# A minibinder at the strand edge of a DUF4177 protein

The target is a DUF4177 domain-containing protein from Cytophagia, and the binder has 94 residues.

Target sequence: MQYEYTVRKIDLNTGLFSDKERIDIQFLDNELAELGKEGWELIDSTTVTNLGTTMQVVYVFKRVRQ

Starting binder: SPIRDARLFVAVDPDGLFRIELLDEDGNELIVIEKLSDGEVRMRMASDDEEFAMRLLRIAAAALLNPDDPSLVGQVADVIIDWARSQNYRVRVN

Backbone model:
Amino acid sequence: MQYEYTVRKIDLNTGLFSDKERIDIQFLDNELAELGKEGWELIDSTTVTNLGTTMQVVYVFKRVRQ
Amino acid sequence: SPIRDARLFVAVDPDGLFRIELLDEDGNELIVIEKLSDGEVRMRMASDDEEFAMRLLRIAAAALLNPDDPSLVGQVADVIIDWARSQNYRVRVN
Repeated sequence: MQYEYTVRKIDLNTGLFSDKERIDIQFLDNELAELGKEGWELIDSTTVTNLGTTMQVVYVFKRVRQ
Repeated sequence: SPIRDARLFVAVDPDGLFRIELLDEDGNELIVIEKLSDGEVRMRMASDDEEFAMRLLRIAAAALLNPDDPSLVGQVADVIIDWARSQNYRVRVN
């Protein structure tokens, strides 16, 4: 019996004057969908803000494996 | 109940990747946590102690946010040692 966790960091970009760093909301949605297919459950998320703008999100996922 | 033995292994890569293993005396994995090349932190535990798991993962997540801070691996190891002792293990660091 194993309790598994994975932590992912996703950089967000507001799109203001920095198109190369912009994260696509569709890319995030696809990544979350792939994790869900593998049995991962989101149990926590934390944002990192700079000057009132969210710049990063950290996600924690859990699953149980045999 | 008698004190059980556990061993802690810490491996740190010059590129900032790390792996920490806590094994019982039979070699079973009590905790394994690692930072992988794809920027992921992954952990597995034999215990279902989710409150401890979240405390440990928050420190490990800080390693993702601050990749140049070498103290974070040591903090993860220390938290694992404290937990193991609370579970009546005598911990040997290798």

The binder's fourth strand pairs with the target's first, its V41, M43 and M45 making backbone hydrogen bonds along target Y3 to V7. Its first helix lays M54, L57, L64 and L65 across the target's sheet, while its E40 and E50 form salt bridges with target R8 and K62.

All structures and binding effects here are model predictions, and experiments might show otherwise. Each mutant is made from, and compared with, the template, the best design so far. Swaps always name binder residues.

## R58L

Helix residue R58 only grazes target D44. The mutant ranks lower, and the model cannot place it reliably. Arginine may offer a useful charge near the aspartate, though so faint a contact explains little.

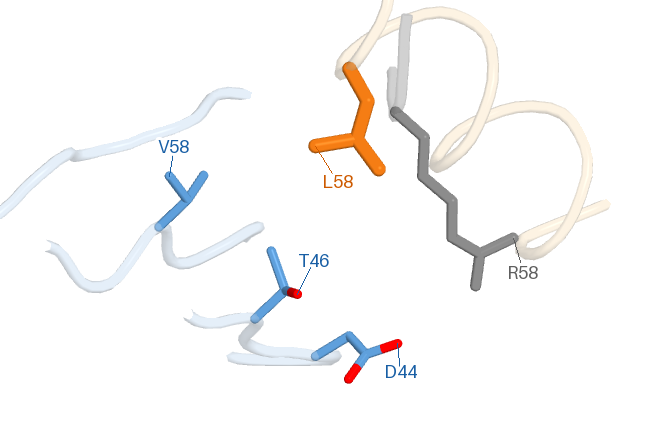
R58L near target D44, T46 and V58, with the old side chain gray, the new one orange and target residues blue. Each close-up shows one of several predicted models, with close polar atoms joined by dashes; only those that persist from model to model count as bonds in the text.

## D48Y + R58A + L64Q

D48 rests against target Y3, R58 skirts target D44, and L64 covers target V7 and K9. Computed binding goes down sharply, leaving the docking uncertain. Polar glutamine may suit the valine poorly, but any of the swaps could be responsible.

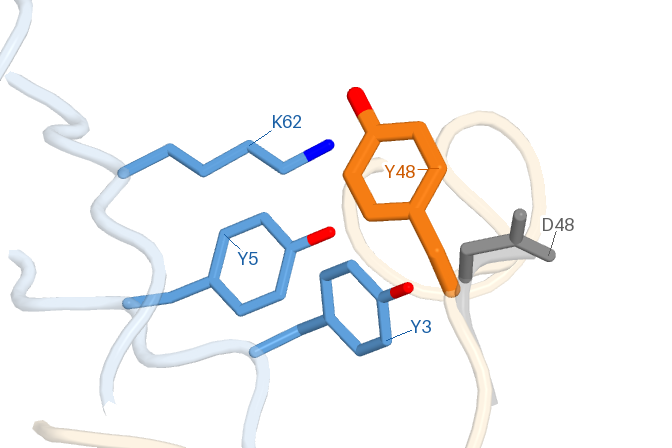
D48Y by target Y3, Y5 and K62, with the mutant laid onto the template's pose.

## P2N + S47D + D82S

P2 and D82 have no lasting contact with the target, and S47 just brushes target Y3. The ranking is essentially unchanged. The new residues are equally uninvolved, which probably explains the tolerance.

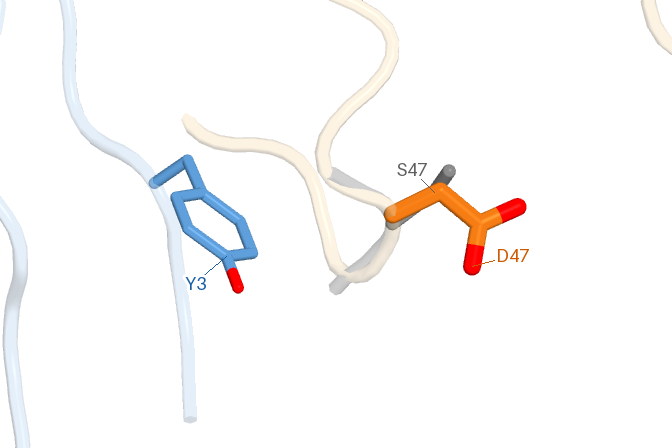
S47D beside target Y3.

## M43Y

M43 pairs its backbone with target Y5 and leans on that residue. This mutant ranks lower and has no dependable binding position. A rigid ring may not fit where flexible methionine does.

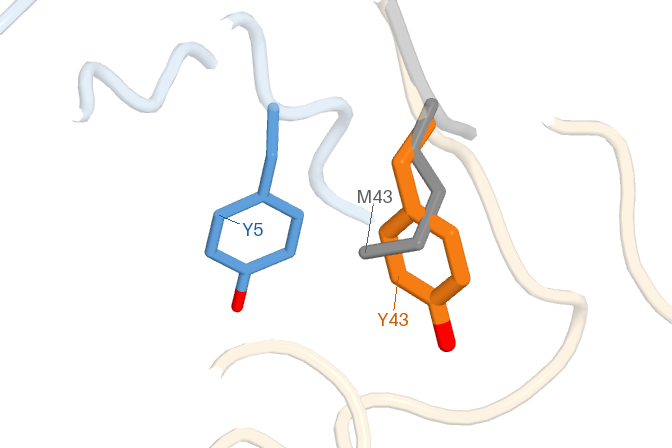
M43Y next to target Y5.

## M43Y + D48M + L64E

These swaps replace the residues lying against target Y5, Y3 and the V7/K9 pair, respectively. Computed binding goes down steeply, again without a trustworthy placement. The fall exceeds that of M43Y alone, suggesting a further cost from losing aspartate, putting charge beside the valine, or both.

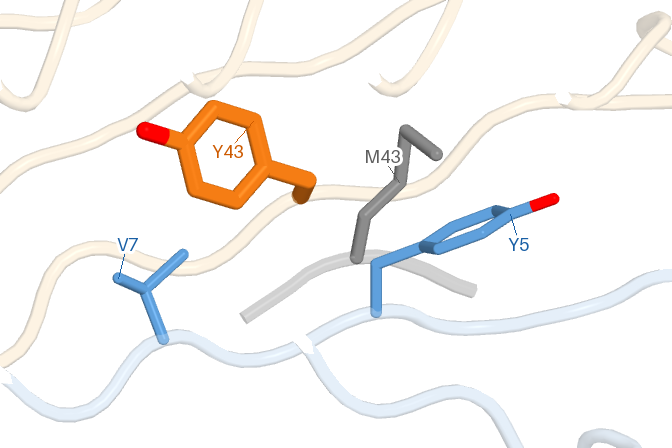
M43Y with target Y5 and V7.

## L65Y

L65 sits against target K9, V48 and V58. Computed binding holds about level. Tyrosine keeps only K9, while binder R58 gains a hydrogen bond to target T46, so losses and gains may offset each other.

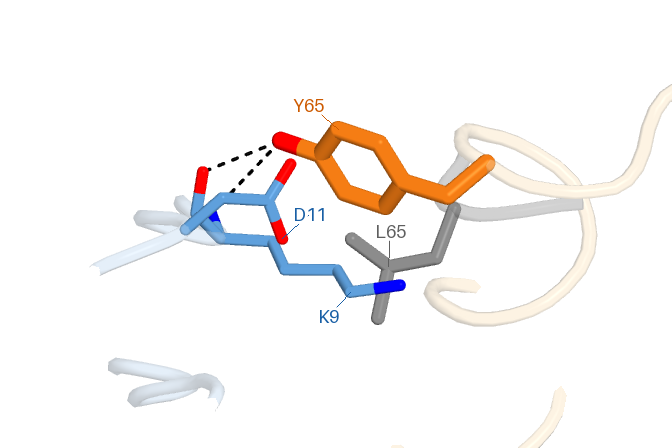
L65Y near target K9 and D11, with the old binder laid onto the new pose.

## L57M

L57 lies over target Y5 and V7. The mutant ranks alongside the template. Methionine also reaches target T6 and V60, but binder V41 loses its pairing with target V7, perhaps cancelling any benefit.

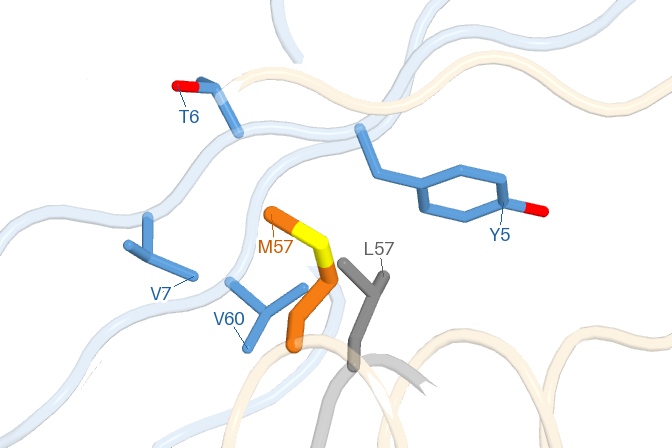
L57M among target Y5, T6, V7 and V60.

## E40K

E40 hydrogen-bonds to target T6 and forms a salt bridge with target R8. Computed binding goes down. Lysine still lies against R8 but makes neither bond, and repulsion between the positive charges is a likely cause.

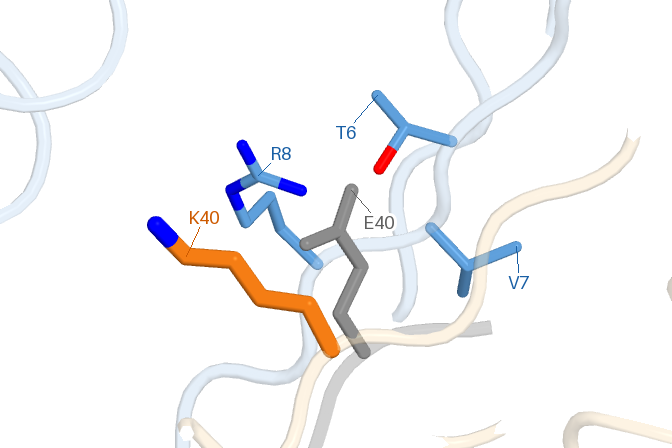
E40K facing target T6, V7 and R8.

## D48N + E50N

D48 touches target Y3, and E50 pairs with the charge of target K62. The double mutant ranks lower. Both asparagines hydrogen-bond to K62, and N50 also to target Y5, but removing both negative charges near the lysine may cost more than these bonds repay.

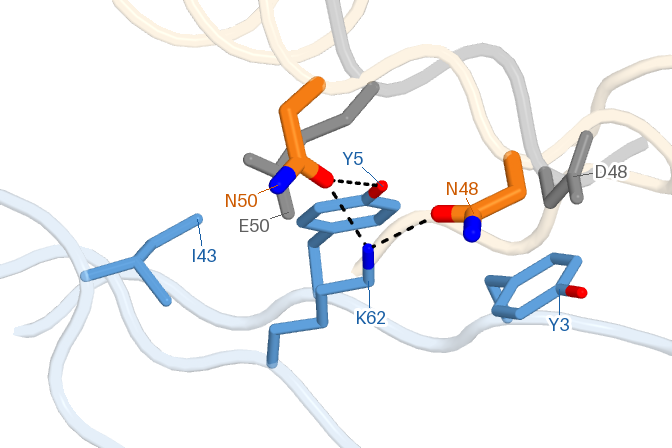
D48N and E50N with target Y3, Y5, I43 and K62.

## E50W

Here E50, the salt-bridge partner of target K62, changes alone. The mutant ranks higher and becomes the template.

Tryptophan only skims target I43 and K62, which hardly explains the gain. The cause may lie elsewhere: binder G39 now pairs its backbone with target K9, and binder E29 forms a salt bridge with target R65, although binder V41 loses some contact.

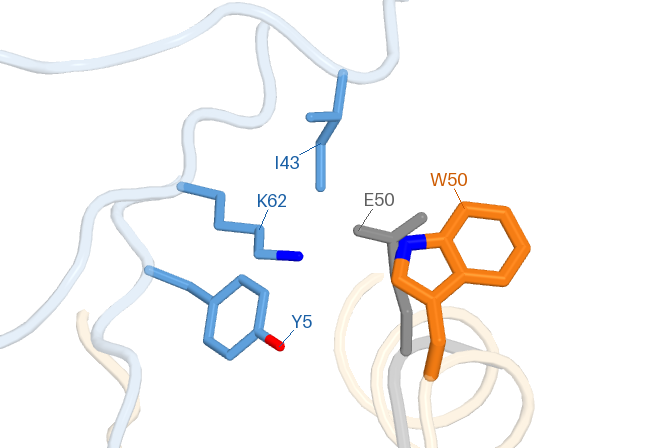
E50W near target Y5, I43 and K62.

## R42D + M45Q + L57R

R42 touches target T6, close to the like charges of target R8 and R63. M45 pairs with target Y3, and L57 covers target Y5, V7 and V60. The mutant ranks far lower.

D42 hydrogen-bonds to T6, but Q45 loses the backbone pairing and R57 leaves V7. A frayed strand and a charge on a hydrophobic patch are both plausible causes.

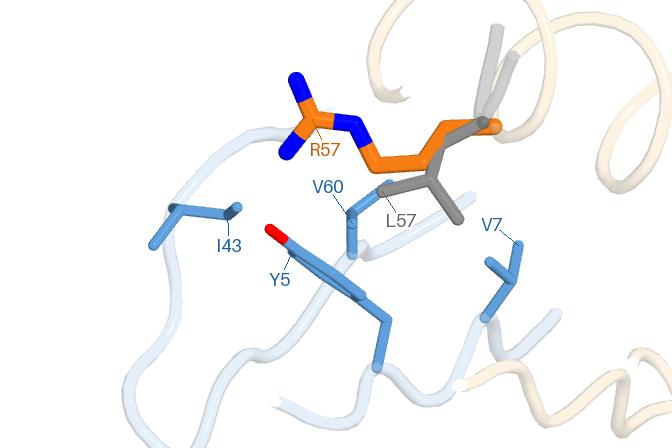
L57R among target Y5, V7, I43 and V60.

## E40I + V41I + W50E

E40 bonds to target T6 and R8, V41 pairs with target V7, and W50 lightly meets target I43 and K62. Computed binding goes up, and this mutant is the new template.

I40 rests against R8 without a salt bridge. I41 regains the backbone bond to T6 and the packing against V7 that valine had at the start. The restored E50 and binder D48 both form salt bridges with K62. Isoleucine favors strands and may steady this edge, but no single swap can be credited.

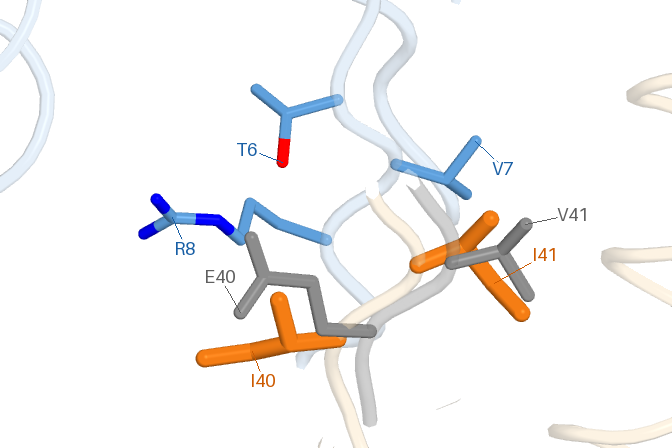
E40I and V41I along target T6, V7 and R8.

## I41V + L65F

I41 holds target T6 and V7, while L65 touches target K9, V48 and V58. The ranking scarcely moves. Valine keeps the same contacts and phenylalanine adds target Q56, suggesting that both sites accept some variation in hydrophobic size.

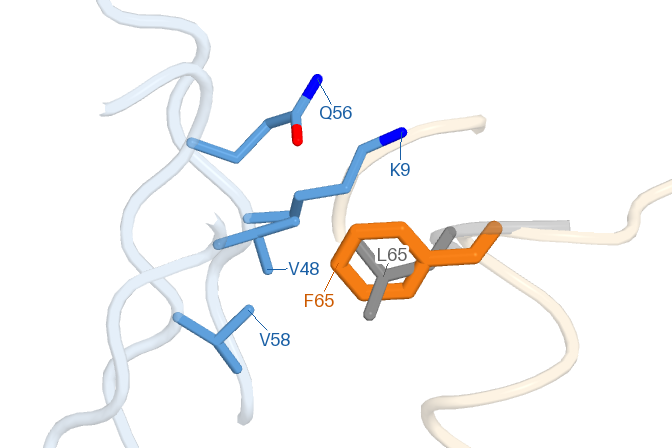
L65F against target K9, V48, Q56 and V58.

## L65V

The same leucine, spanning target K9, V48 and V58, is now shortened. Computed binding stays about where it was. Valine retains only V48, so the other contacts seem dispensable.

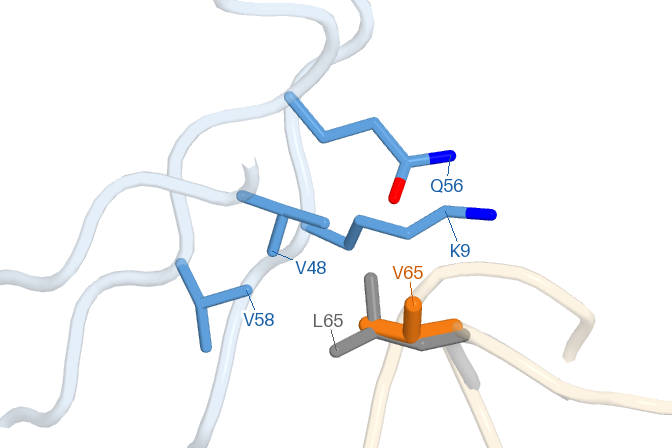
L65V with target K9, V48, Q56 and V58.

## A61E

Helix residue A61 lies just within reach of target V7 and V58. The mutant ranks lower. Glutamate presses against V7, while binder L64 loses that contact and binder L65 loses V58. A larger, charged group probably disrupts this hydrophobic cluster.

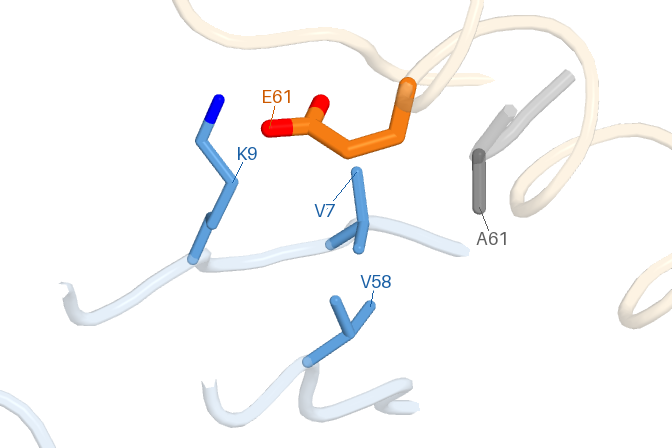
A61E near target V7, K9 and V58.

## I40S + A46E

I40 leans on target R8, and A46 has glancing contact with target M1 and Y3. Computed binding goes down a long way.

Serine hardly reaches target T6, V7 or R8, and glutamate only brushes target Q2. Backbone bonds to target K9 vanish, as does the salt bridge from binder D48. Serine may loosen the strand's end, though the glutamate could share the blame.

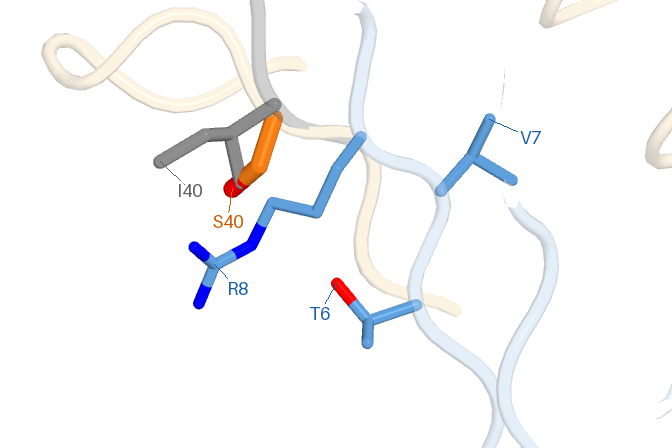
I40S beside target T6, V7 and R8.

## R42Y + A46L

R42 touches target T6 and sits near the positive target R63, while A46 lies at the fringe of target M1 and Y3. The mutant ranks higher and takes over as template.

Tyrosine hydrogen-bonds to target E4 and nestles against it and target W40, with the repulsion gone. Leucine remains as peripheral as alanine. The contacts point to tyrosine as the likelier contributor, but neither swap is tested alone.

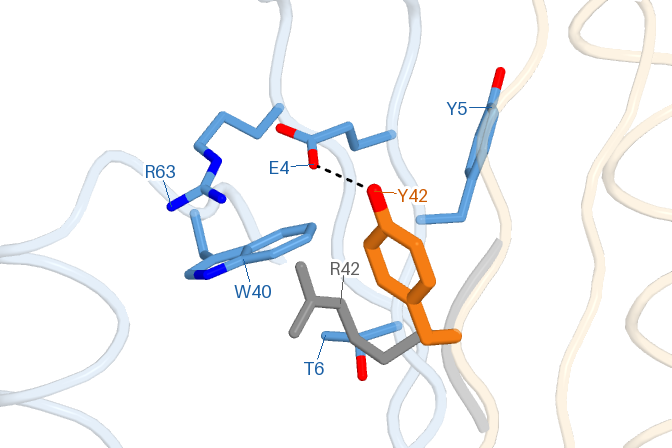
R42Y among target E4, Y5, T6, W40 and R63.

## I41Q

I41 makes backbone bonds to target T6 and V7 and lies against the valine. The mutant ranks much lower, with no credible docking. Since valine and isoleucine both serve here, the site probably needs a branched hydrophobic side chain, which glutamine lacks.

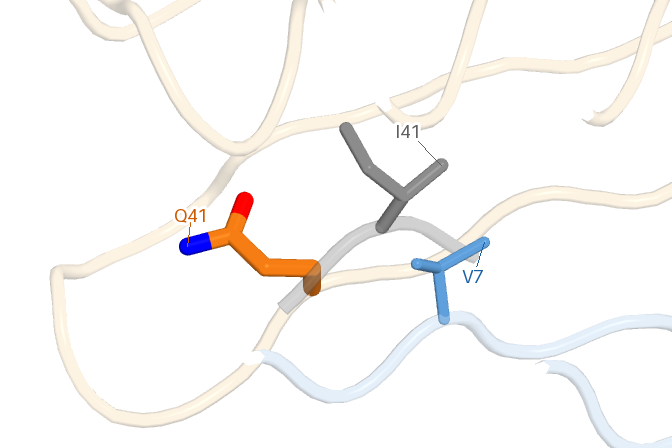
I41Q by target V7, with the mutant laid onto the template's pose.

## L46I + D48V + M54Y

L46 grazes target M1 and Y3, D48 meets target Y3 and K62, and M54 fits against target I43, D44 and V60. Computed binding goes down heavily, and the model finds no settled arrangement. Valine cannot form the salt bridge and tyrosine may crowd methionine's site, but the effects cannot be separated.

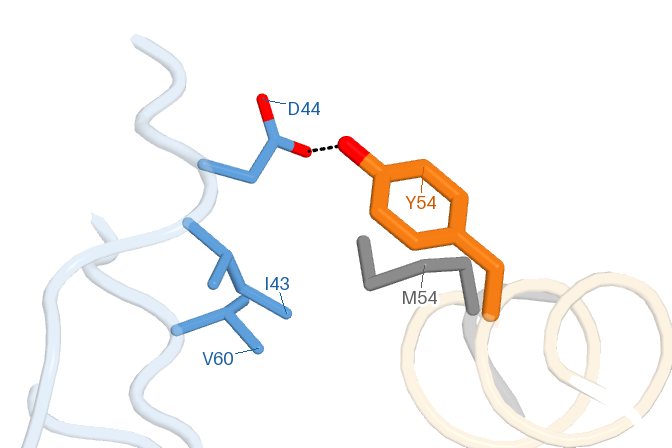
M54Y near target I43, D44 and V60.

## What the target asks of a binder

The best design carries E40I + V41I + R42Y + A46L. It ranks far higher than the start, with a confidently predicted interface.

Final binder: SPIRDARLFVAVDPDGLFRIELLDEDGNELIVIEKLSDGIIYMRMLSDDEEFAMRLLRIAAAALLNPDDPSLVGQVADVIIDWARSQNYRVRVN

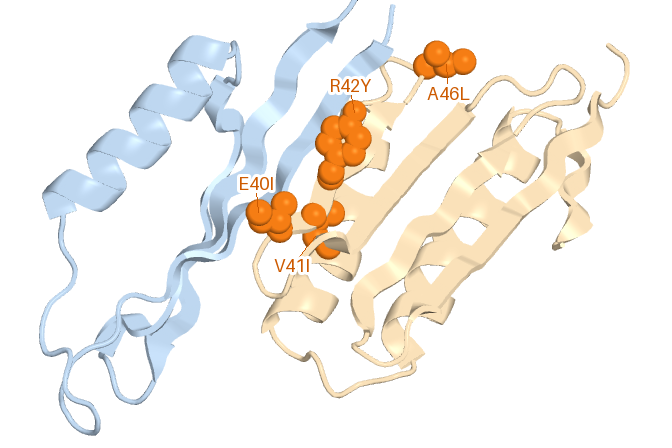
The final complex, target pale blue and binder pale orange, with side chains that differ from the start as orange spheres.

The predictions favor a binder strand that pairs with the target from Y3 to K9, through binder G39, I41, M43 and M45. Along it they favor isoleucine at 40 against target R8, isoleucine or valine at 41, and methionine at 43. Tyrosine at 42 appears to suit target E4 and W40.

On the binder's helix, they favor hydrophobic residues over the target's sheet: methionine at 54, leucine or methionine at 57, a small alanine at 61 and leucine at 64. Position 65 accepts several sizes. Acidic residues at binder 48 and 50 complement target K62, although 50 also takes tryptophan, and every mutant replacing D48 ranks lower, always alongside other swaps.

The binder changes to avoid, by these predictions, are a positive charge at 40, glutamine at 41, tyrosine at 43, leucine in place of R58, and charged side chains over the hydrophobic patch around target V7.